Designing a minibinder for an HTH HARE-type domain

The target is an HTH HARE-type domain-containing protein from Amniota.

Target sequence: MKEMKQRRKKERTWAEAARLVLENYSDAPMTPKQILQVIEAEGLKEMRNGTSPLACLNAMLHSNSRGGDGLFYKLPGRISLFTLK

Starting minibinder: SLTLAEQIYAVFERLSPRDRRRVKREFRRIKRAAERGELSGQELFRAVLRALSRYASRRDRRRLRELYRKYIGFPQGYLFKTMLRLAKEVISQ

Backbone model:
């Protein structure tokens, strides 16, 4: 429908962008690299010069998957896979 | 920059009206197969590109090959949902 993703302000946080990916574009738990691929491909968050998007996303996912109030669930295992709670 | 779906749709828009009707018929078959669970995300993506490649210009066929190369390794759910939505959009035209 329409250019649904265009016109938005690109003010989205990393958490909001990751949630959109896992909600709308995922059929299985995803690594931070896979989530970032979709964020970039769909323009879900503005990428800024001088930052590492993967490092920011990874830090947010790990931080936001601890405790009961986190938005994400990190699956146990060697490879970091995330889903929505 | 343009998303995967936008770039594929642009190829569809450059087709003649006759060829657009042919692509829509193929997309209806492809959509039905996907909805019946017969296609993975990669298979759906490949089917969409193949259908367009039959009628696309030489230049657009080259663009479609480049898109295949760039995106075939993307998550299956992303390919499936993006291509299914694209197919529905094309059919509605």

All structures and changes in binding described here are computed predictions, and none has been checked by measurement.

1. What does E6I do in the binder's first helix? It is predicted to impair binding, so the starting design remains the baseline. The mutation trades a charged side chain for a branched hydrophobic one, but neither Glu6 nor Ile6 makes steady contact with the target. The contacts leave this result unexplained.

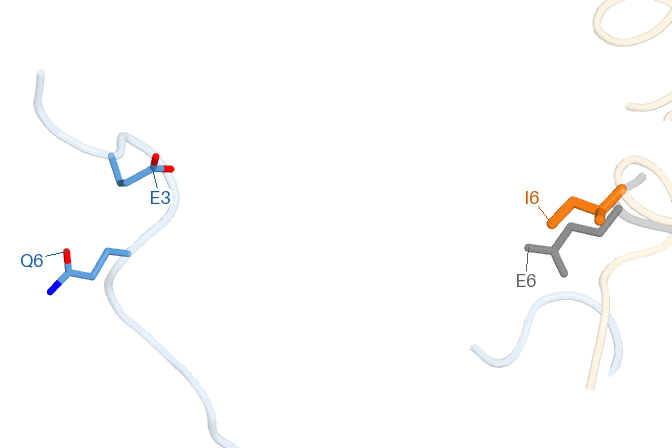
E6I near target Glu3 and Gln6, with the old side chain in gray, the new one in orange and target residues in blue. Dashes in these pictures mark polar contacts in a single prediction; the text counts only contacts that most of the models share.

2. How does Y78D+K81L, in the binder's fifth helix, fare? This variant ranks far worse and is dropped. In the baseline, Tyr78 packs against target Tyr25, Val38 and Glu42, hydrogen-bonds to Glu42, and forms a backbone-to-backbone hydrogen bond with Tyr25. Binder Lys81 lies against target Tyr25 and hydrogen-bonds to the Ser26 backbone. The variant has no reliable docked position. Asp78 would put negative charge near target Glu42, and leucine lacks lysine's bonding group, so either mutation could be responsible.

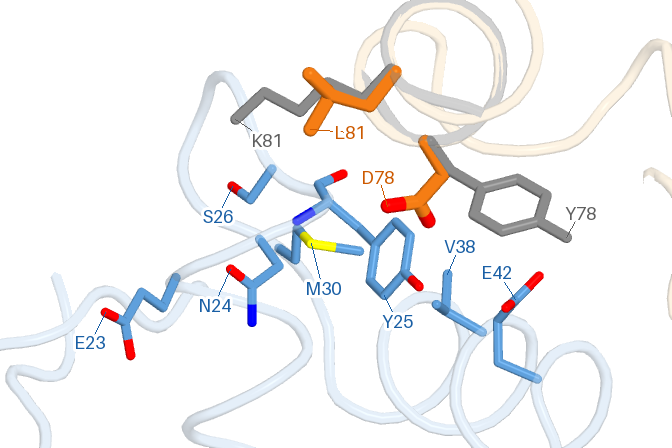
Y78D+K81L laid onto the earlier design's pose, with target residues including Tyr25, Ser26, Val38 and Glu42.

3. What comes of reversing a charge in a binder loop with E38R? Binding is predicted to improve, and the variant becomes the baseline. Neither Glu38 nor Arg38 steadily touches the target. An effect on the binder's own fold or overall charge is possible, but the contacts offer no explanation.

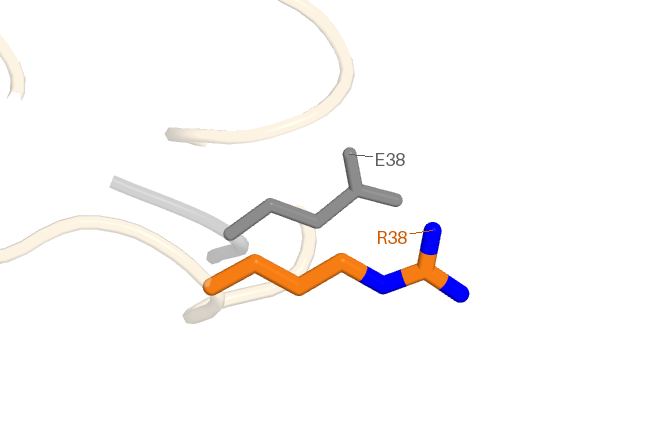
E38R, with no target residue close enough to be drawn.

4. Where does T3K+Y78F rank? Far worse than the baseline, which stays. Binder Thr3, in a loop, and Tyr78 both rest against target Glu42 before the change; afterward, no dependable complex emerges. Phenylalanine keeps the ring but lacks the hydroxyl that can bond to Glu42, while lysine is longer than threonine and charged. The hydroxyl may matter, though this pair cannot establish that.

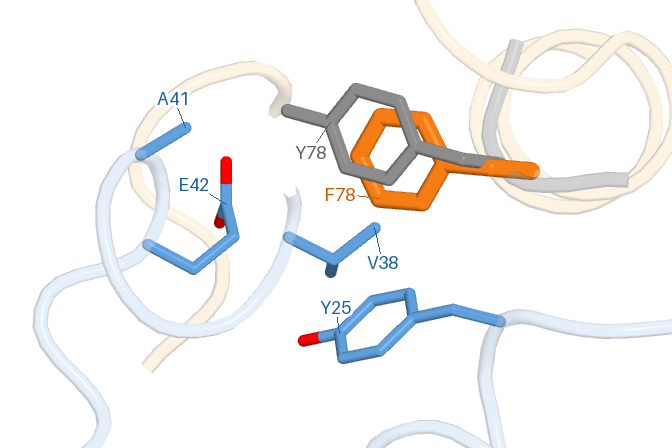
Y78F with target Tyr25, Val38, Ala41 and Glu42.

5. What is the effect of Q76P in the binder's fifth helix? The mutation is predicted to impair binding and is discarded. Gln76 only grazes target Asp27, as does Pro76. With the contact unchanged, one possible cause is that proline restricts the backbone right beside binder Pro75, which sits against target Met30, Gln34 and Val38.

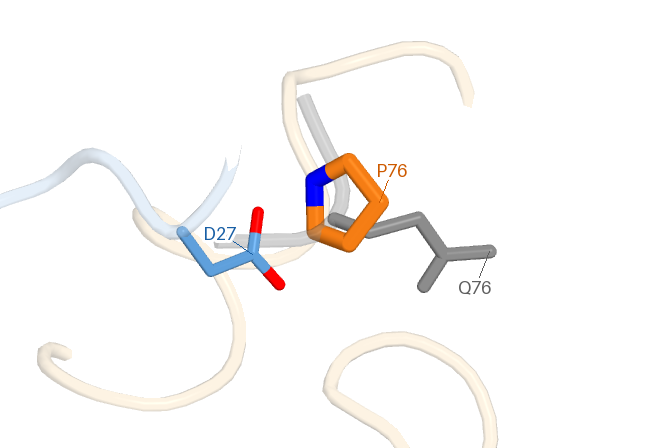
Q76P beside target Asp27.

6. How does Y71I, in the binder's fourth helix, compare with the baseline? It ranks worse and is not kept. Tyr71 brushes target Ala41, whereas the shorter Ile71 makes no steady target contact. So faint a contact is a thin explanation, and the ring may also support the binder's own structure.

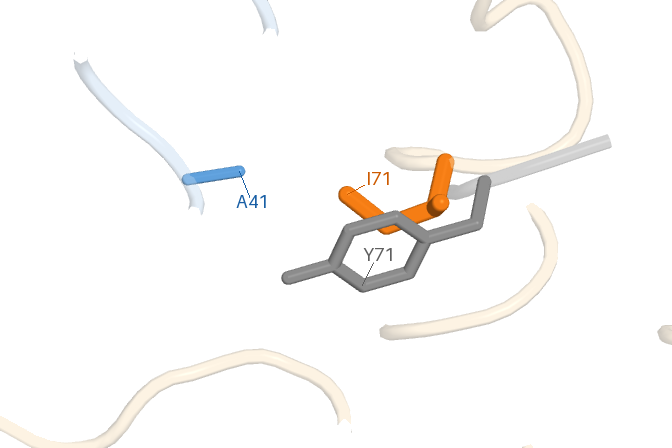
Y71I near target Ala41.

7. What happens with F74Y+E89D? Predicted binding is impaired, leaving the baseline in place. Binder Phe74, in a loop, leans on target Gln37 and Ala41, and Tyr74 does the same with an added hydroxyl. In the fifth helix, neither Glu89 nor the shorter Asp89 holds a target contact. The contacts do not reveal which mutation is costly.

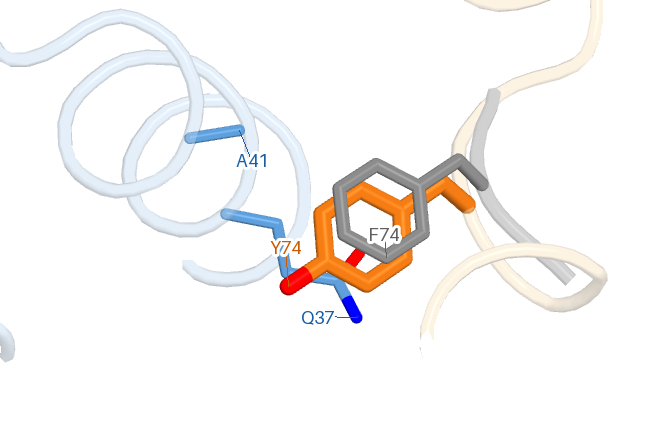
F74Y with target Gln37 and Ala41.

8. What does Y78G do on its own? It ranks far worse and is set aside. Glycine removes the ring that lies against target Tyr25, Val38 and Glu42, along with the hydroxyl available to Glu42, and the binder no longer docks convincingly. Glycine can also loosen a helix. This single mutation supports the inference that binder Tyr78 anchors the interface.

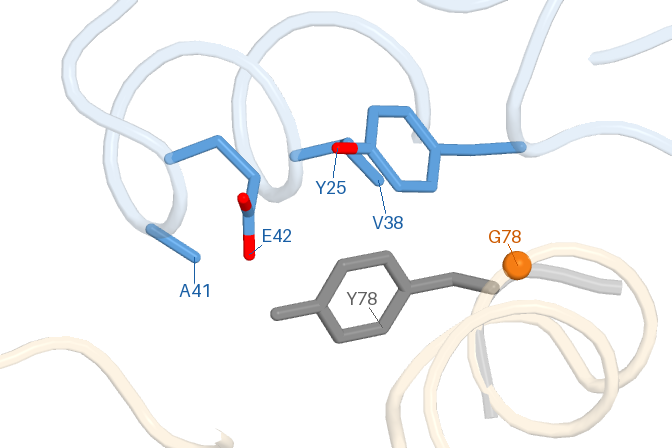
Y78G laid onto the earlier design's pose, with target Tyr25, Val38, Ala41 and Glu42.

9. How does exchanging basic residues in the fifth helix, K81R+R85K, turn out? The pair is predicted to impair binding, so the baseline holds. Binder Lys81 contacts target Tyr25 and Ser26, while Arg81 hydrogen-bonds to the backbones of Glu23, Asn24 and Ser26 and packs against Asn24 and Tyr25. Meanwhile, Lys85 loses the light touch that binder Arg85 has with target Asn24 and Tyr25. The mutations cannot be separated, but extra hydrogen bonds evidently do not guarantee a better ranking.

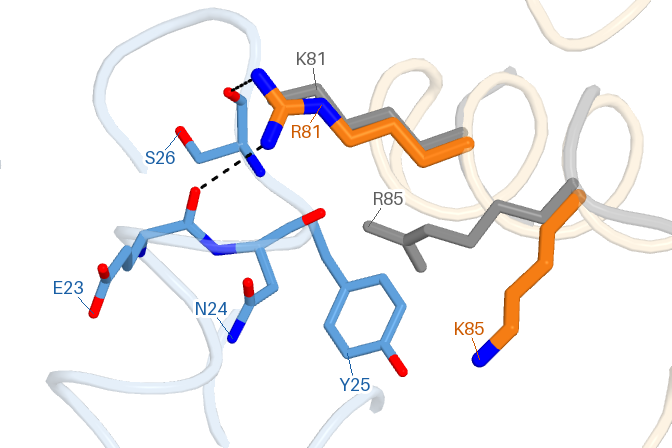
K81R+R85K with target Glu23, Asn24, Tyr25 and Ser26.

10. What about an aromatic side chain there, with K81Y? This variant ranks better and is the new baseline. Binder Tyr81 gives up lysine's hydrogen bond to the target Ser26 backbone and instead lies along Tyr25, Ser26 and Asp27. A broad, rigid ring plausibly covers this target loop better than a flexible, charged chain does.

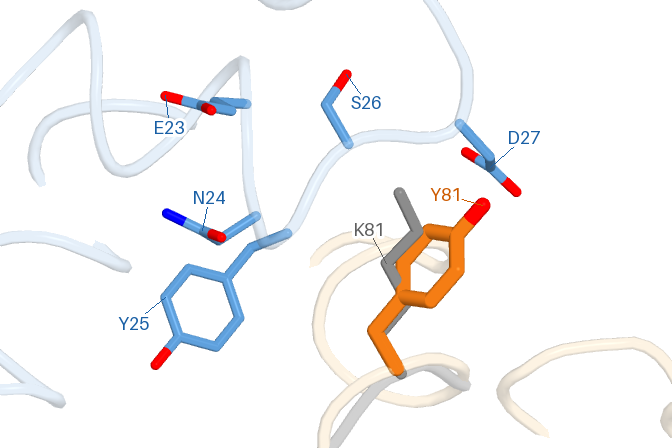
K81Y beside the target stretch from Glu23 to Asp27.

11. What follows from P75G+Y81R? The variant ranks far worse and is not carried forward. In the baseline, the binder's loop residue Pro75 nestles against target Met30, Gln34 and Val38, and Tyr81 covers Tyr25 through Asp27. With both replaced, the docking is uncertain. Arg81 allowed a defined complex in variant 9, which casts suspicion on losing proline's packing and rigidity, though that mutation is not isolated here.

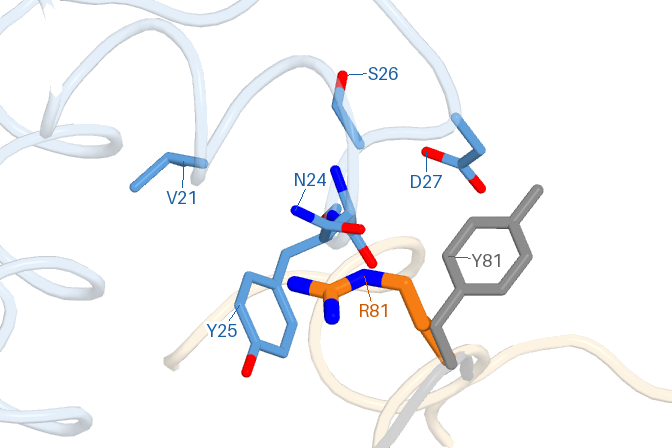
Y81R laid onto the earlier design's pose, with target Val21, Asn24, Tyr25, Ser26 and Asp27.

12. How does T82I affect the fifth helix's fit? It is predicted to impair binding greatly, and the baseline is unchanged. Binder Thr82 just reaches target Tyr25, while Ile82 packs against it. At the same time, binder Arg85 loses a hydrogen bond that it makes to the target Asn24 backbone in the baseline. The bulkier, nonpolar side chain may nudge the helix out of position.

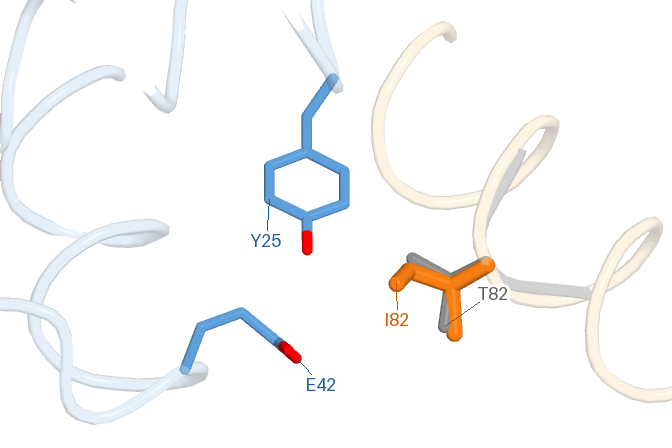
T82I with the old binder laid onto the new pose, showing target Tyr25 and Glu42.

13. How does L44M+T82S perform? It ranks better, and both mutations join the baseline. Position 44, in the binder's third helix, has no steady target contact as leucine or methionine. Ser82 keeps threonine's light contact with target Tyr25 and also skims Glu42. Target Ala41 now packs against binder Tyr78 instead of Phe74. A smaller polar residue at 82 may let the helix settle, consistent with the isoleucine result, but Met44 could also contribute.

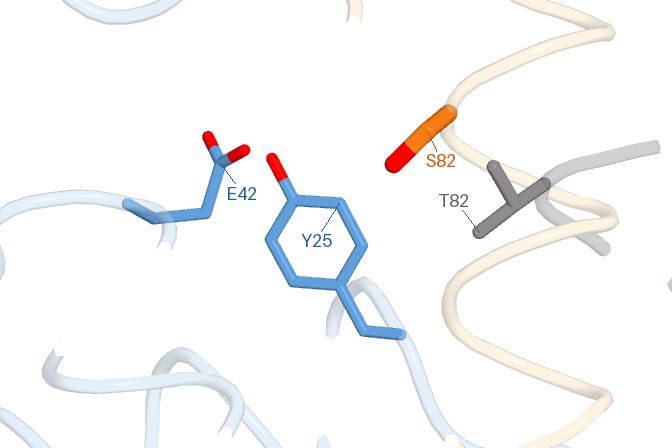
T82S with target Tyr25 and Glu42.

14. What does the charge reversal E89R bring? Predicted binding is about the same, so the baseline keeps Glu89. Neither side chain at this fifth-helix position engages the target steadily. Binder Tyr78 loses its packing against target Ala41, which suggests that this particular contact is not decisive.

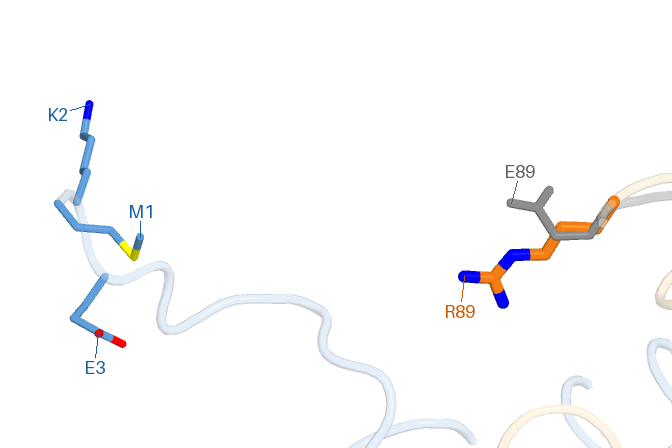
E89R with target Met1, Lys2 and Glu3.

15. What results from P17K in the binder's second helix? The variant ranks about level with the baseline and is not adopted. Neither Pro17 nor Lys17 has a lasting contact with the target, which fits a position that tolerates quite different side chains.

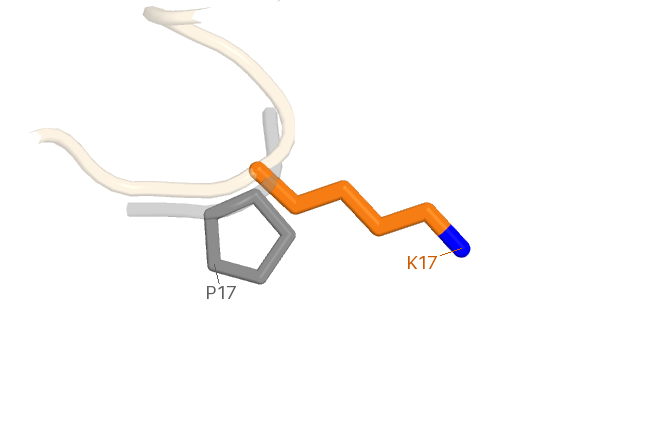
P17K, with no target residue close enough to be drawn.

16. How does L49V+Y81K compare? It is predicted to impair binding and is rejected. Position 49, in the binder's third helix, makes no steady target contact either way. Lys81 packs against target Tyr25, as Tyr81 does in this baseline, and regains the hydrogen bond to the Ser26 backbone. Binder Arg85 leaves target Asn24 and hydrogen-bonds to Tyr25 instead. The outcome agrees with the preference for tyrosine in variant 10, although Val49 may share the cost.

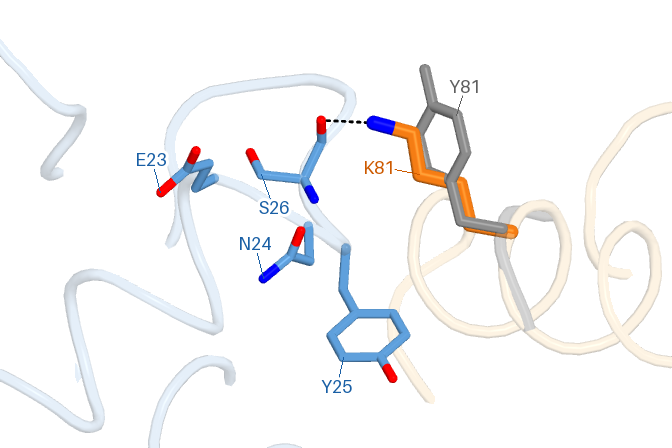
Y81K with target Glu23, Asn24, Tyr25 and Ser26.

The best design overall is variant 13, which carries E38R+L44M+K81Y+T82S. It ranks far better than the starting design, and its interface is predicted with confidence.

Final minibinder: SLTLAEQIYAVFERLSPRDRRRVKREFRRIKRAAERGRLSGQEMFRAVLRALSRYASRRDRRRLRELYRKYIGFPQGYLFYSMLRLAKEVISQ

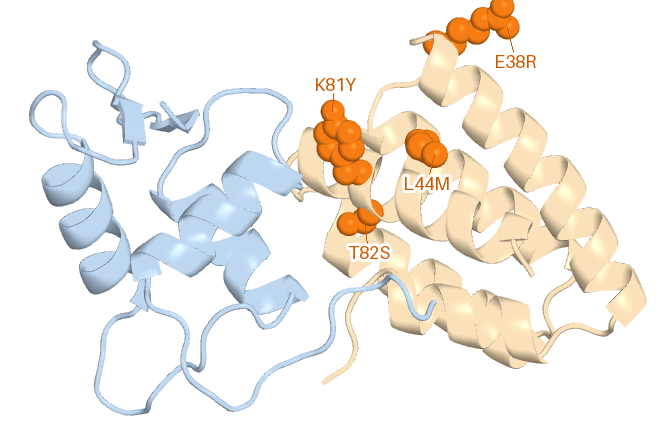
The final complex, with the target in pale blue, the binder in pale orange and side chains that differ from the start as orange spheres.

The predictions favor a binder that covers the target's Tyr25 loop and the helical face from Gln34 to Glu42. At the center they favor tyrosine at binder position 78, packing against target Tyr25, Val38, Ala41 and Glu42 while hydrogen-bonding to Glu42 and, through its backbone, to Tyr25. They also favor an aromatic ring at 81 against target Tyr25 and, more tentatively, a small polar residue at 82.

Around this center, the best model keeps binder Pro75 against target Met30, Gln34 and Val38, Phe74 against Gln37, and Thr3 against Glu42. The binder's Gly77 backbone hydrogen-bonds to target Asp27, and its Arg85 reaches the target Asn24 backbone. Binder Arg38 is favored for reasons the contacts do not show.

The predictions argue against removing the Tyr78 side chain, placing a bulky hydrophobic residue at 82, or introducing isoleucine at 6 or 71 or proline at 76. Replacing Thr3, Phe74, Pro75 or Arg85 also calls for caution, although each was changed only alongside another mutation.